# Fitting a nanobody to a helical face of L-rhamnose mutarotase

This site on L-rhamnose mutarotase, from the Terrabacteria group, poses a problem of mixed chemistry. Its largely helical surface sets prolines, valines, alanines and a tryptophan among charged and polar side chains. A binder has to cover the nonpolar atoms while leaving nearby charges either hydrated or paired. All structures and binding outcomes here are computed, and none has been checked by experiment.

Target sequence: MQRILSRTRLRAGREHEYDQTHATIPPELAERLRGAGVANWSIWRDGQDLVHLIEVEDYRAMRRSLADDPVNAAWQDVINPLLEADDDYSGNDDGVPLVWTLEGQA

Starting nanobody (VHH): EVQLVESGGRLVRTGGSLRLSCAASGSTISDYNFGWFRQAPGKEREVVALIFRVGDLTWHADFVKGRFTISRDNAKNTVYLQMNSLKPEDTAVYYCAAMEPGKGWAYWGQGTQVTVSS

The two are predicted to dock like this:
Amino acid sequence: MQRILSRTRLRAGREHEYDQTHATIPPELAERLRGAGVANWSIWRDGQDLVHLIEVEDYRAMRRSLADDPVNAAWQDVINPLLEADDDYSGNDDGVPLVWTLEGQA
Amino acid sequence: EVQLVESGGRLVRTGGSLRLSCAASGSTISDYNFGWFRQAPGKEREVVALIFRVGDLTWHADFVKGRFTISRDNAKNTVYLQMNSLKPEDTAVYYCAAMEPGKGWAYWGQGTQVTVSS
Repeated sequence: MQRILSRTRLRAGREHEYDQTHATIPPELAERLRGAGVANWSIWRDGQDLVHLIEVEDYRAMRRSLADDPVNAAWQDVINPLLEADDDYSGNDDGVPLVWTLEGQA
Repeated sequence: EVQLVESGGRLVRTGGSLRLSCAASGSTISDYNFGWFRQAPGKEREVVALIFRVGDLTWHADFVKGRFTISRDNAKNTVYLQMNSLKPEDTAVYYCAAMEPGKGWAYWGQGTQVTVSS
């Protein structure tokens, strides 16, 4: 189980629209996320910045499988216009580098 | 280009039901994602429900979950919003909109007024 931090950024003035729209997702998309090994996915918004905490079996594989998923693509059609840049489903990174954890400290 | 005309808005009592229609012309609805939006006096417009061109995929805002159902009839080129268990808070002008890929919500109807009385 991996814990991944990822970032996206909203276009200015789209904060309220995002909060309203992404308060839920289509139930079928939630099923596709679980089927891709996602145990949990939380999104925080600080102004225009969105911070994602993703608990997933294999982050890169999840991103690649959803890149071609038509249900995810349909949802991204709604969300991506609110973002400065589309969310990256390439599966080519491990999110934001982790520097330190208390639980990892001896 | 698609043109959208909403209908079905009226005065209804709390607990009542209403069905809104959005007739599309100029294009086939199967080519677009559609949404119902609403705007109450003094409030920002908010998304109520979405129906996607992918299969029967739908989405409903949490504040209408279990009460409203979006649907479509491709043969009639029409999108619907079935509204049940209506509350005074549902009073608003309801808009139908179509999403152009890559551009967001590009086409809008002129709206239909829904009023829910005590």

Residues are numbered sequentially along each chain, without an antibody scheme. Mutations are always in the nanobody, and each variant is built on the incumbent, the best design so far.

## 1. V54I and K103S

In the starting nanobody, Val54 of CDR2 rests against target Pro70, while Lys103 of CDR3 has no lasting partner.

The variant looks like a better binder in the prediction and becomes the incumbent. Ile54 keeps target Pro70 and adds Val71 and Ala74. Its extra carbon plausibly covers more nonpolar surface, though losing the lysine could also contribute.

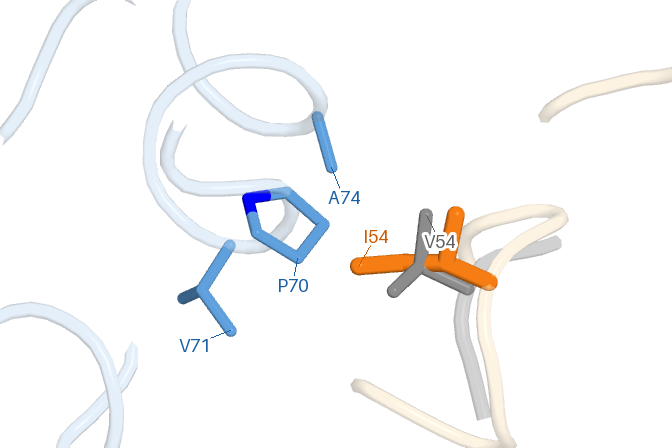
V54I beside target Pro70, Val71 and Ala74, with the old side chain gray, the new one orange and target residues blue. These views use one predicted model apiece and draw its polar contacts as dashes; some don't hold up in repeat predictions, and the text doesn't count them.

## 2. T58L and M99Q

Binder Thr58 grazes target Pro26, and Met99 lies against target Asp77 and Val78.

Carrying both mutations, the binder forms a stronger predicted interaction, so both are kept. Leu58 and Gln99 touch those same partners only lightly, but binder Asn33 and the Gly102 backbone gain hydrogen bonds to target Asp77, while Leu57 loses target Glu28. Removing methionine may give polar groups better access to the carboxylate.

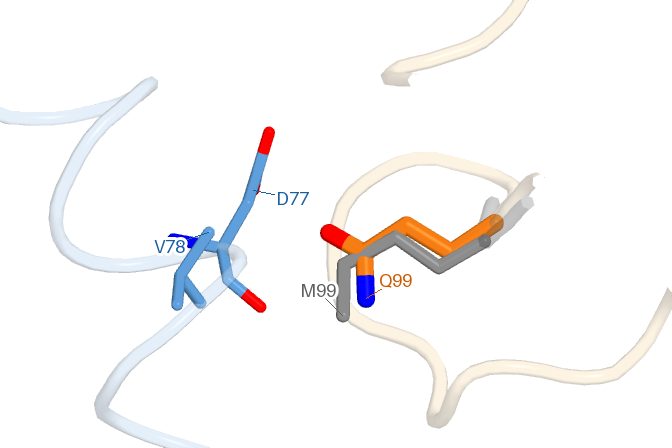
M99Q with target Asp77 and Val78.

## 3. F34M and G102K

Binder Phe34 makes no persistent target contact, and Gly102 hydrogen-bonds through its backbone to target Asp77.

One would expect this variant to bind about as tightly as the incumbent, which stays. Met34 remains outside the interface, and Lys102 keeps the bond, presumably because a backbone contact needs no particular side chain. Binder Val47 loses a backbone hydrogen bond to target Gln20.

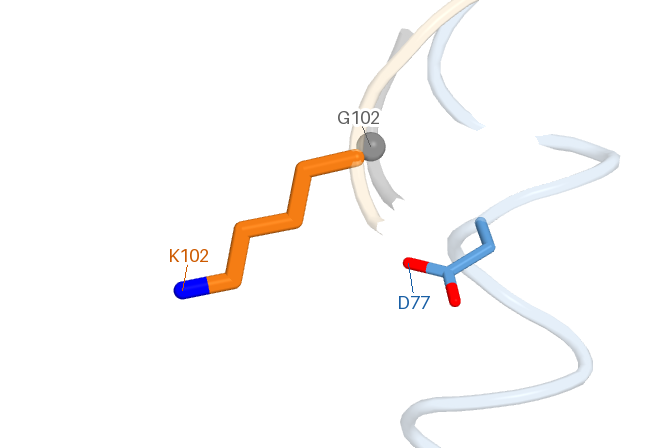
G102K next to target Asp77.

## 4. Q99K and S103K

Binder Gln99 brushes target Asp77 and Val78, and Ser103 brushes target Asp77 and Pro81.

With both lysines, the binder is predicted to grip far more loosely, and the incumbent stands. Lys99 forms a salt bridge with target Asp77, which Lys103 only skims, but hydrogen bonds from binder Asn33 to target Asp77 and binder Val47 to target Gln20 disappear. The ion pair may not repay those losses and the cost of dehydrating a charge.

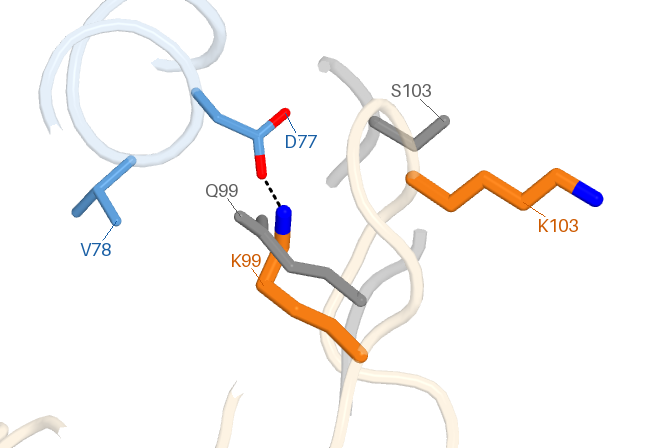
Q99K and S103K near target Asp77 and Val78.

## 5. N33K and L58Y

Asn33, in CDR1, hydrogen-bonds to target Asp77, while Leu58 just reaches target Pro26.

As for this pair, predicted binding is much looser, and neither is kept. The model cannot place the binder reliably, leaving no contacts to read. Lysine may be too long to reproduce the asparagine's bond, although the tyrosine could also be responsible.

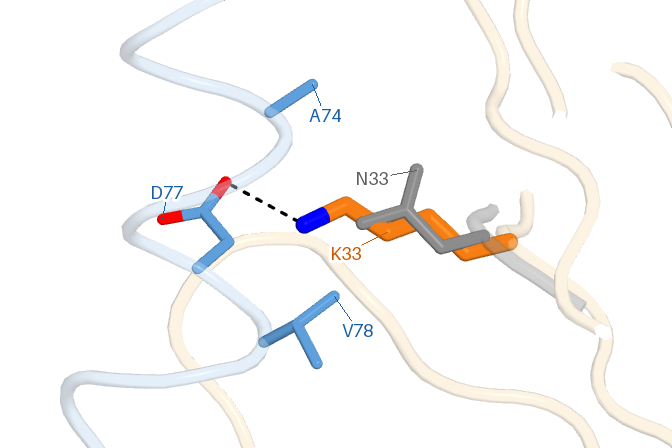
N33K with target Ala74, Asp77 and Val78.

## 6. F52R and L58I

Binder Phe52 covers target Ala74, Trp75 and Val78, and Leu58 sits at the fringe of target Pro26.

The computed effect on binding is strongly unfavorable, so the incumbent remains. No dependable binding orientation emerges. A likely difficulty is that arginine brings a charge onto a nonpolar patch, though L58I is not tested alone.

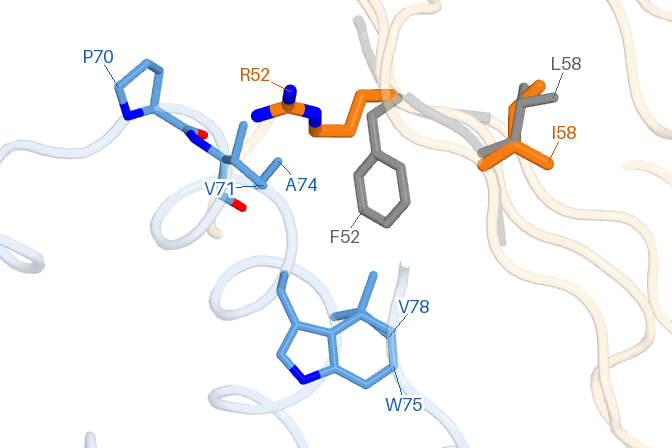
F52R and L58I laid onto the earlier design's pose, with target Pro70, Val71, Ala74, Trp75 and Val78.

## 7. F52I, Q99Y and P101R

The Phe52 ring lies on target Ala74, Trp75 and Val78. In CDR3, Gln99 grazes target Asp77 and Val78, and Pro101 grazes that same aspartate.

This variant looks like a far worse binder in the model and is dropped. Its placement is uncertain, so contacts cannot separate the loss of the ring from added bulk or a less constrained CDR3.

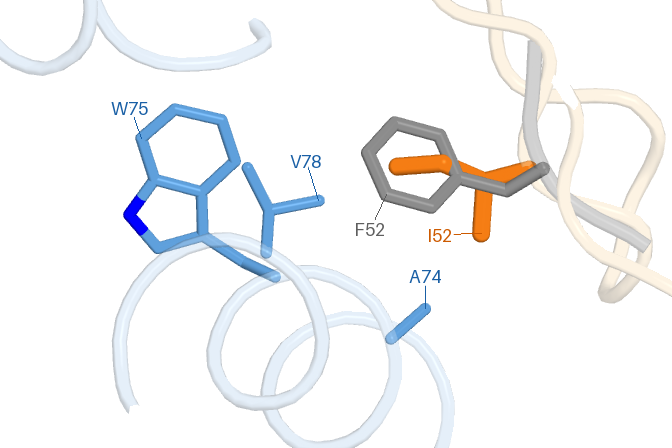
F52I against target Ala74, Trp75 and Val78.

## 8. F52V and S103D

Binder Phe52 contacts target Ala74, Trp75 and Val78, while Ser103 lightly touches target Asp77 and Pro81.

Carrying these mutations, the binder forms a much weaker predicted interaction, with no settled orientation, and the incumbent holds. Valine may leave the patch poorly covered, and the new aspartate may repel target Asp77.

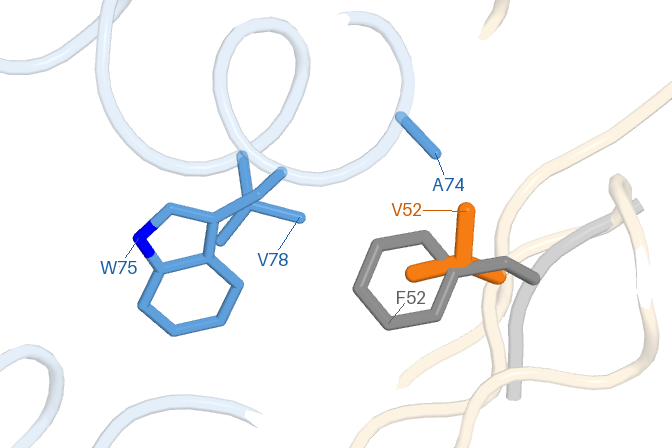
F52V with target Ala74, Trp75 and Val78.

## 9. L50Y and G102W

Binder Leu50 leans on target Val78, and the Gly102 backbone bonds to target Asp77.

One would expect this variant to bind far more weakly, and it is set aside. The model finds no convincing complex. Either large aromatic side chain could crowd the interface, but that is an inference from size alone.

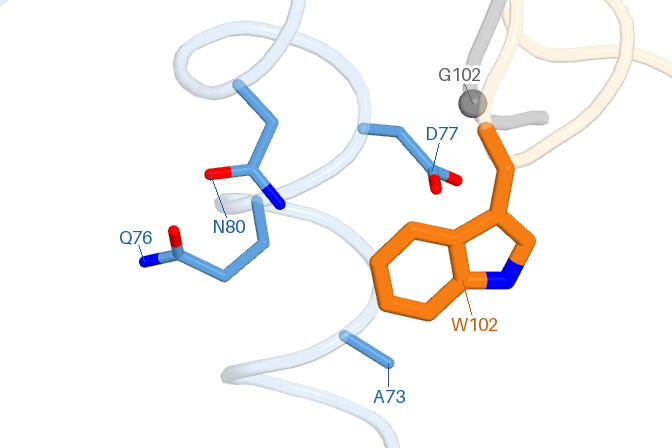
G102W near target Ala73, Gln76, Asp77 and Asn80.

## 10. F52A, Q99M and G102K

Binder Phe52 spans target Ala74, Trp75 and Val78. Gln99 skims target Asp77 and Val78, and Gly102 makes its backbone bond to that aspartate.

Once these mutations are made, the predicted grip is far looser, and none is retained. There is no trustworthy arrangement to inspect. Alanine removes most of a hydrophobic side chain, and the other changes apparently supply no adequate replacement.

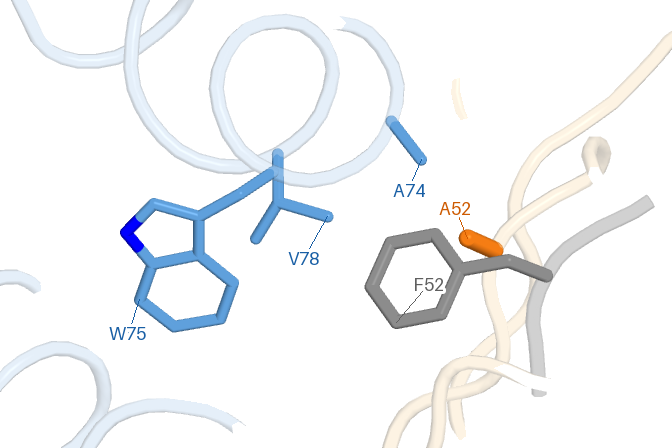
F52A facing target Ala74, Trp75 and Val78.

## 11. F52A, G55L and G102K

Binder Phe52 again starts on target Ala74, Trp75 and Val78. Gly55 has no stable partner, and the Gly102 backbone bonds to target Asp77.

For this trio, the prediction is tighter binding, making it the incumbent. Ala52 only grazes target Ala74 and Val78, but Leu55 covers target Pro70 and Val71. Lys102 now makes a backbone hydrogen bond to target Arg11 and a salt bridge with target Asp86.

Elsewhere, binder Asn33 gains packing with target Val78, Glu44 hydrogen-bonds to target His16, and Val47 shifts from target Thr21 to Gln20. Binder Leu50 and Ile54 lose their packing with target Val78 and Pro70, respectively.

The binder seems to reseat itself. Variant 10 differs only in having Gly55 and Met99, which suggests that Leu55, Gln99 or both make the ring dispensable.

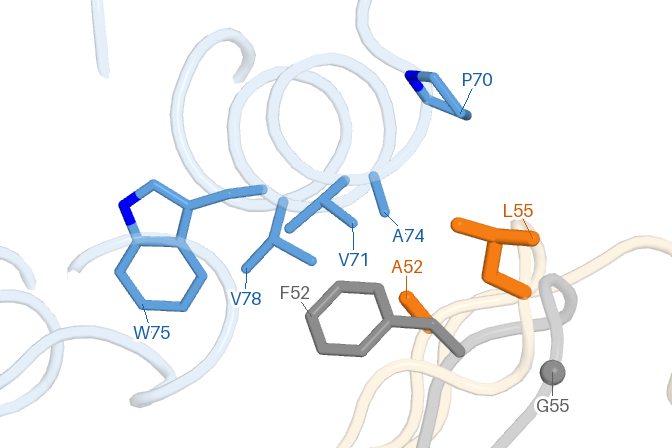
F52A and G55L with target Pro70, Val71, Ala74, Trp75 and Val78.

## 12. L50N, L57F and G104P

Binder Leu50 now brushes target Thr21 and Val78. Leu57 nestles among target Pro26, Glu28, Val71 and Ala74, and Gly104 skims target Arg14 and Pro81.

The variant looks like a much worse binder computationally and is discarded. Without a reliable complex, polarity at 50, bulk at 57 and a restricted backbone at 104 all remain possible causes.

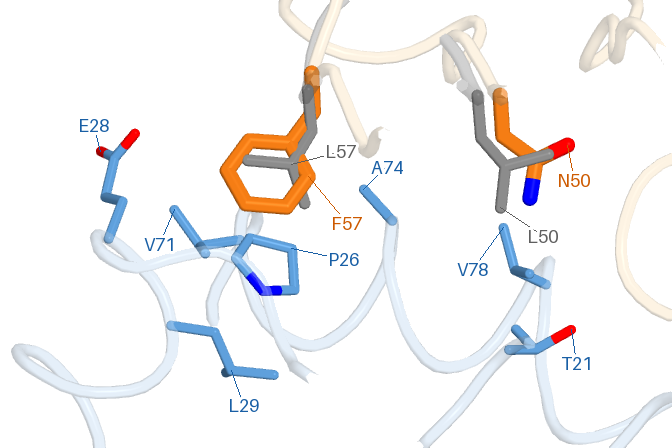
L57F and L50N with target Thr21, Pro26, Glu28, Leu29, Val71, Ala74 and Val78.

## 13. L55V and W59F

Binder Leu55 covers target Pro70 and Val71. Trp59 lies against target Thr21, Ile25, Pro26 and Trp75, hydrogen-bonding to the backbones of target Thr21 and Thr24 and to the latter's side chain.

With these mutations, the modelled interaction is far weaker and has no clear geometry, so the incumbent stays. Phenylalanine lacks the indole's NH donor and some of its area, while valine has less reach than leucine. Either loss could matter.

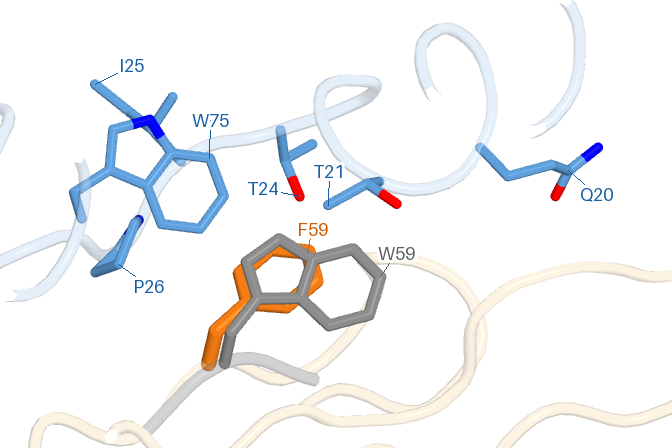
W59F among target Gln20, Thr21, Thr24, Ile25, Pro26 and Trp75.

## 14. L57I and G104Y

Binder Leu57 contacts target Pro26, Glu28, Val71 and Ala74, while Gly104 scarcely reaches target Arg14 and Pro81.

One would expect weaker binding from this variant, and it is not adopted. Ile57 keeps the same partners. Tyr104 hydrogen-bonds to target Arg14 and Glu17 and packs against both, plus Pro81 and Leu82. Packing elsewhere is reshuffled, with binder Leu50 gaining target Val78 as binder Asn33 loses it. These contacts do not explain the decline.

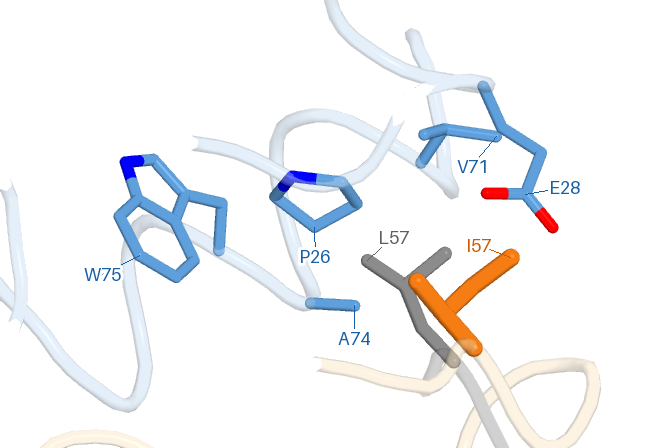
L57I beside target Pro26, Glu28, Val71, Ala74 and Trp75.

## 15. L50D and L57I

Binder Leu50 lightly touches target Thr21 and Val78, and Leu57 sits among target Pro26, Glu28, Val71 and Ala74.

After these changes, the binder is expected to grip far more loosely, leaving the incumbent in place. No credible orientation is found. Variant 14 also carries L57I yet retains a defined complex, so suspicion falls mainly on burying a charge at 50.

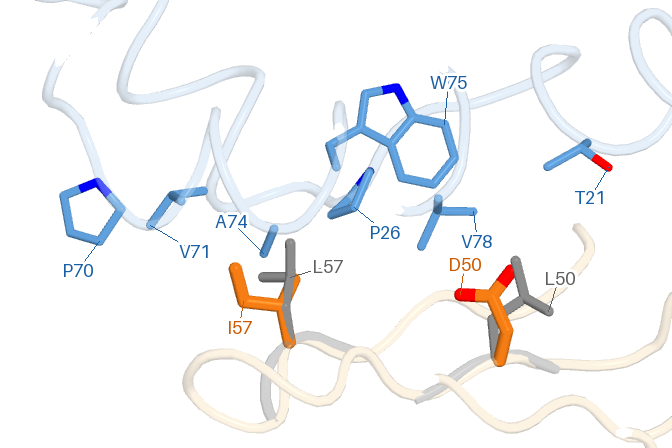
L57I and L50D laid onto the earlier design's pose, with target Thr21, Pro26, Pro70, Val71, Ala74, Trp75 and Val78.

## 16. L55G, L58I and Q99M

Binder Leu55 rests on target Pro70 and Val71, and Leu58 grazes target Pro26. Gln99 now packs against target Val78 and Pro81 and hydrogen-bonds to that valine's backbone.

Here predicted binding is much looser, with no dependable placement, and the variant is rejected. Apart from Ile58, it recreates variant 10, reinforcing the inference that Ala52 needs support from Leu55, Gln99 or both.

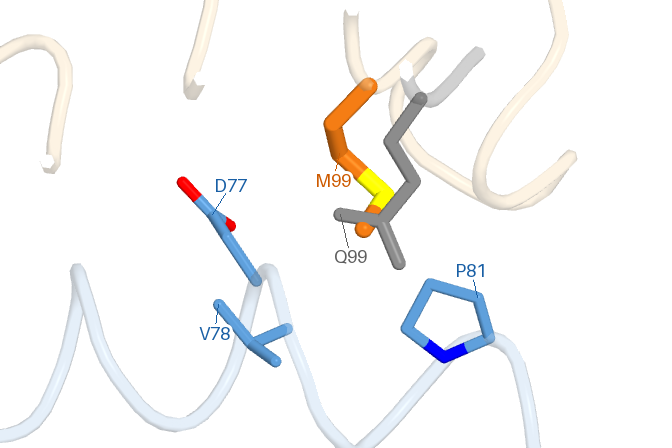
Q99M with target Asp77, Val78 and Pro81.

## 17. R53K and L55W

Binder Arg53 forms a salt bridge with target Asp77, and Leu55 contacts target Pro70 and Val71.

The predicted effect on binding is unfavorable, so neither mutation stays. Lys53 preserves the bridge and Trp55 adds target Glu28, but binder Lys102 loses its bridge to target Asp86, and Glu44 its packing with target His16. The larger ring may nudge the binder away from these distant partners.

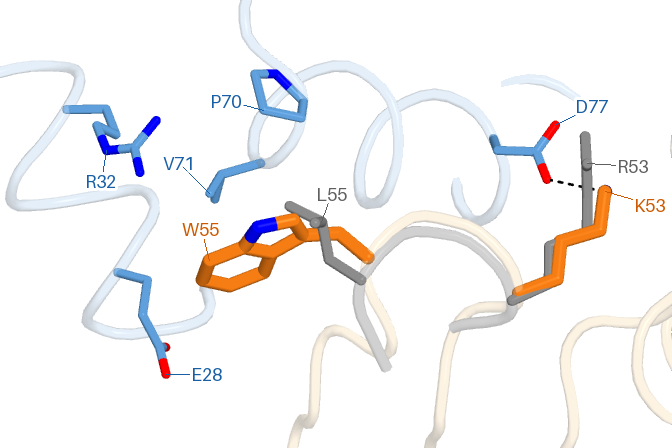
L55W and R53K with target Glu28, Arg32, Pro70, Val71 and Asp77.

## 18. L55I, G104D and W105H

Binder Leu55 lies on target Pro70 and Val71, Gly104 brushes target Arg14 and Pro81, and Trp105 hydrogen-bonds to target Glu17.

This variant looks like a worse binder in the prediction and is passed over. Ile55 adds target Ala74 and Asp104 forms a salt bridge with target Arg11, but His105 finds no lasting partner. Binder Gln99 loses its bond to target Val78, and Lys102 its bridge to target Asp86. The new ion pair may not offset the disrupted CDR3 network.

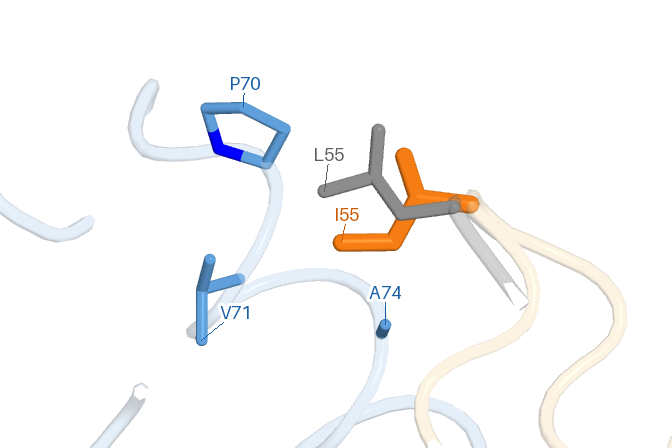
L55I near target Pro70, Val71 and Ala74.

## 19. L50M and Q99L

Binder Leu50 skims target Thr21 and Val78. Gln99 contacts target Val78 and Pro81, with a hydrogen bond to the valine's backbone.

Carrying this pair, the binder forms a predicted interaction that roughly matches the incumbent's, so the incumbent stays. Met50 packs against target Thr21, and Leu99 retains the packing without the bond. Binder Arg45 and Trp105 gain backbone hydrogen bonds to target Gln20 and Glu17, respectively, while Glu44 loses target His16 and Ile54 loses target Ala73. Gains and losses plausibly cancel.

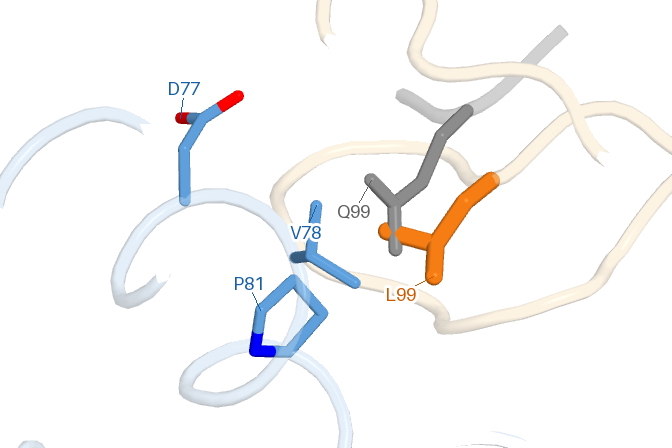
Q99L beside target Asp77, Val78 and Pro81.

## What this target wants from a binder

The best design is variant 11, carrying F52A, V54I, G55L, T58L, M99Q, G102K and K103S. It is predicted to bind far better than the starting nanobody, although confidence in its interface is only moderate.

Final sequence: EVQLVESGGRLVRTGGSLRLSCAASGSTISDYNFGWFRQAPGKEREVVALIARILDLLWHADFVKGRFTISRDNAKNTVYLQMNSLKPEDTAVYYCAAQEPKSGWAYWGQGTQVTVSS

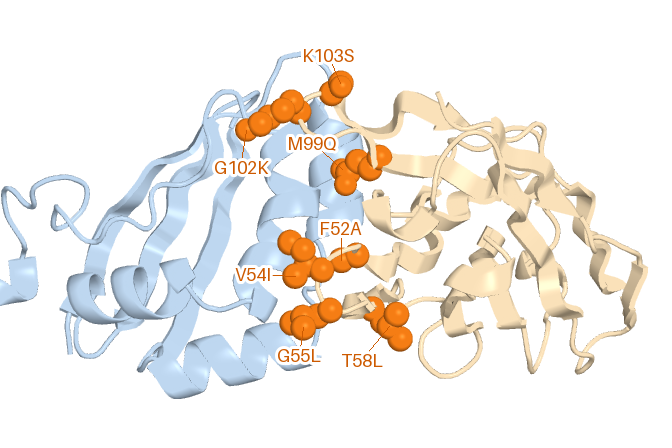
The final complex, with the target pale blue, the binder pale orange and side chains that differ from the start as orange spheres.

The predictions favor a hydrophobic CDR2: Ile54 over target Ala73 and Ala74, Leu55 on target Pro70 and Val71, and Leu57 between target Pro26 and Val71. Binder Trp59 combines broad packing with hydrogen bonds around target Thr21 and Thr24. Alanine at binder position 52 is favored only in the combination containing Leu55, Gln99 and Lys102.

Around that core, they favor well-placed polar partners: binder Asn33 and Arg53 for target Asp77, Lys102 for target Arg11 and Asp86, and Trp105 for target Glu17. Binder position 99 suits glutamine against target Val78 and Pro81, though leucine does about as well when paired with Met50.

The predictions argue against polar or aromatic residues at binder position 50, lysine at 33 or 99, shrinking Leu55 or Trp59, and replacing Gly104, with the caveat that each was tried alongside other mutations. They also warn against adding a salt bridge or a large side chain at the expense of the existing polar network.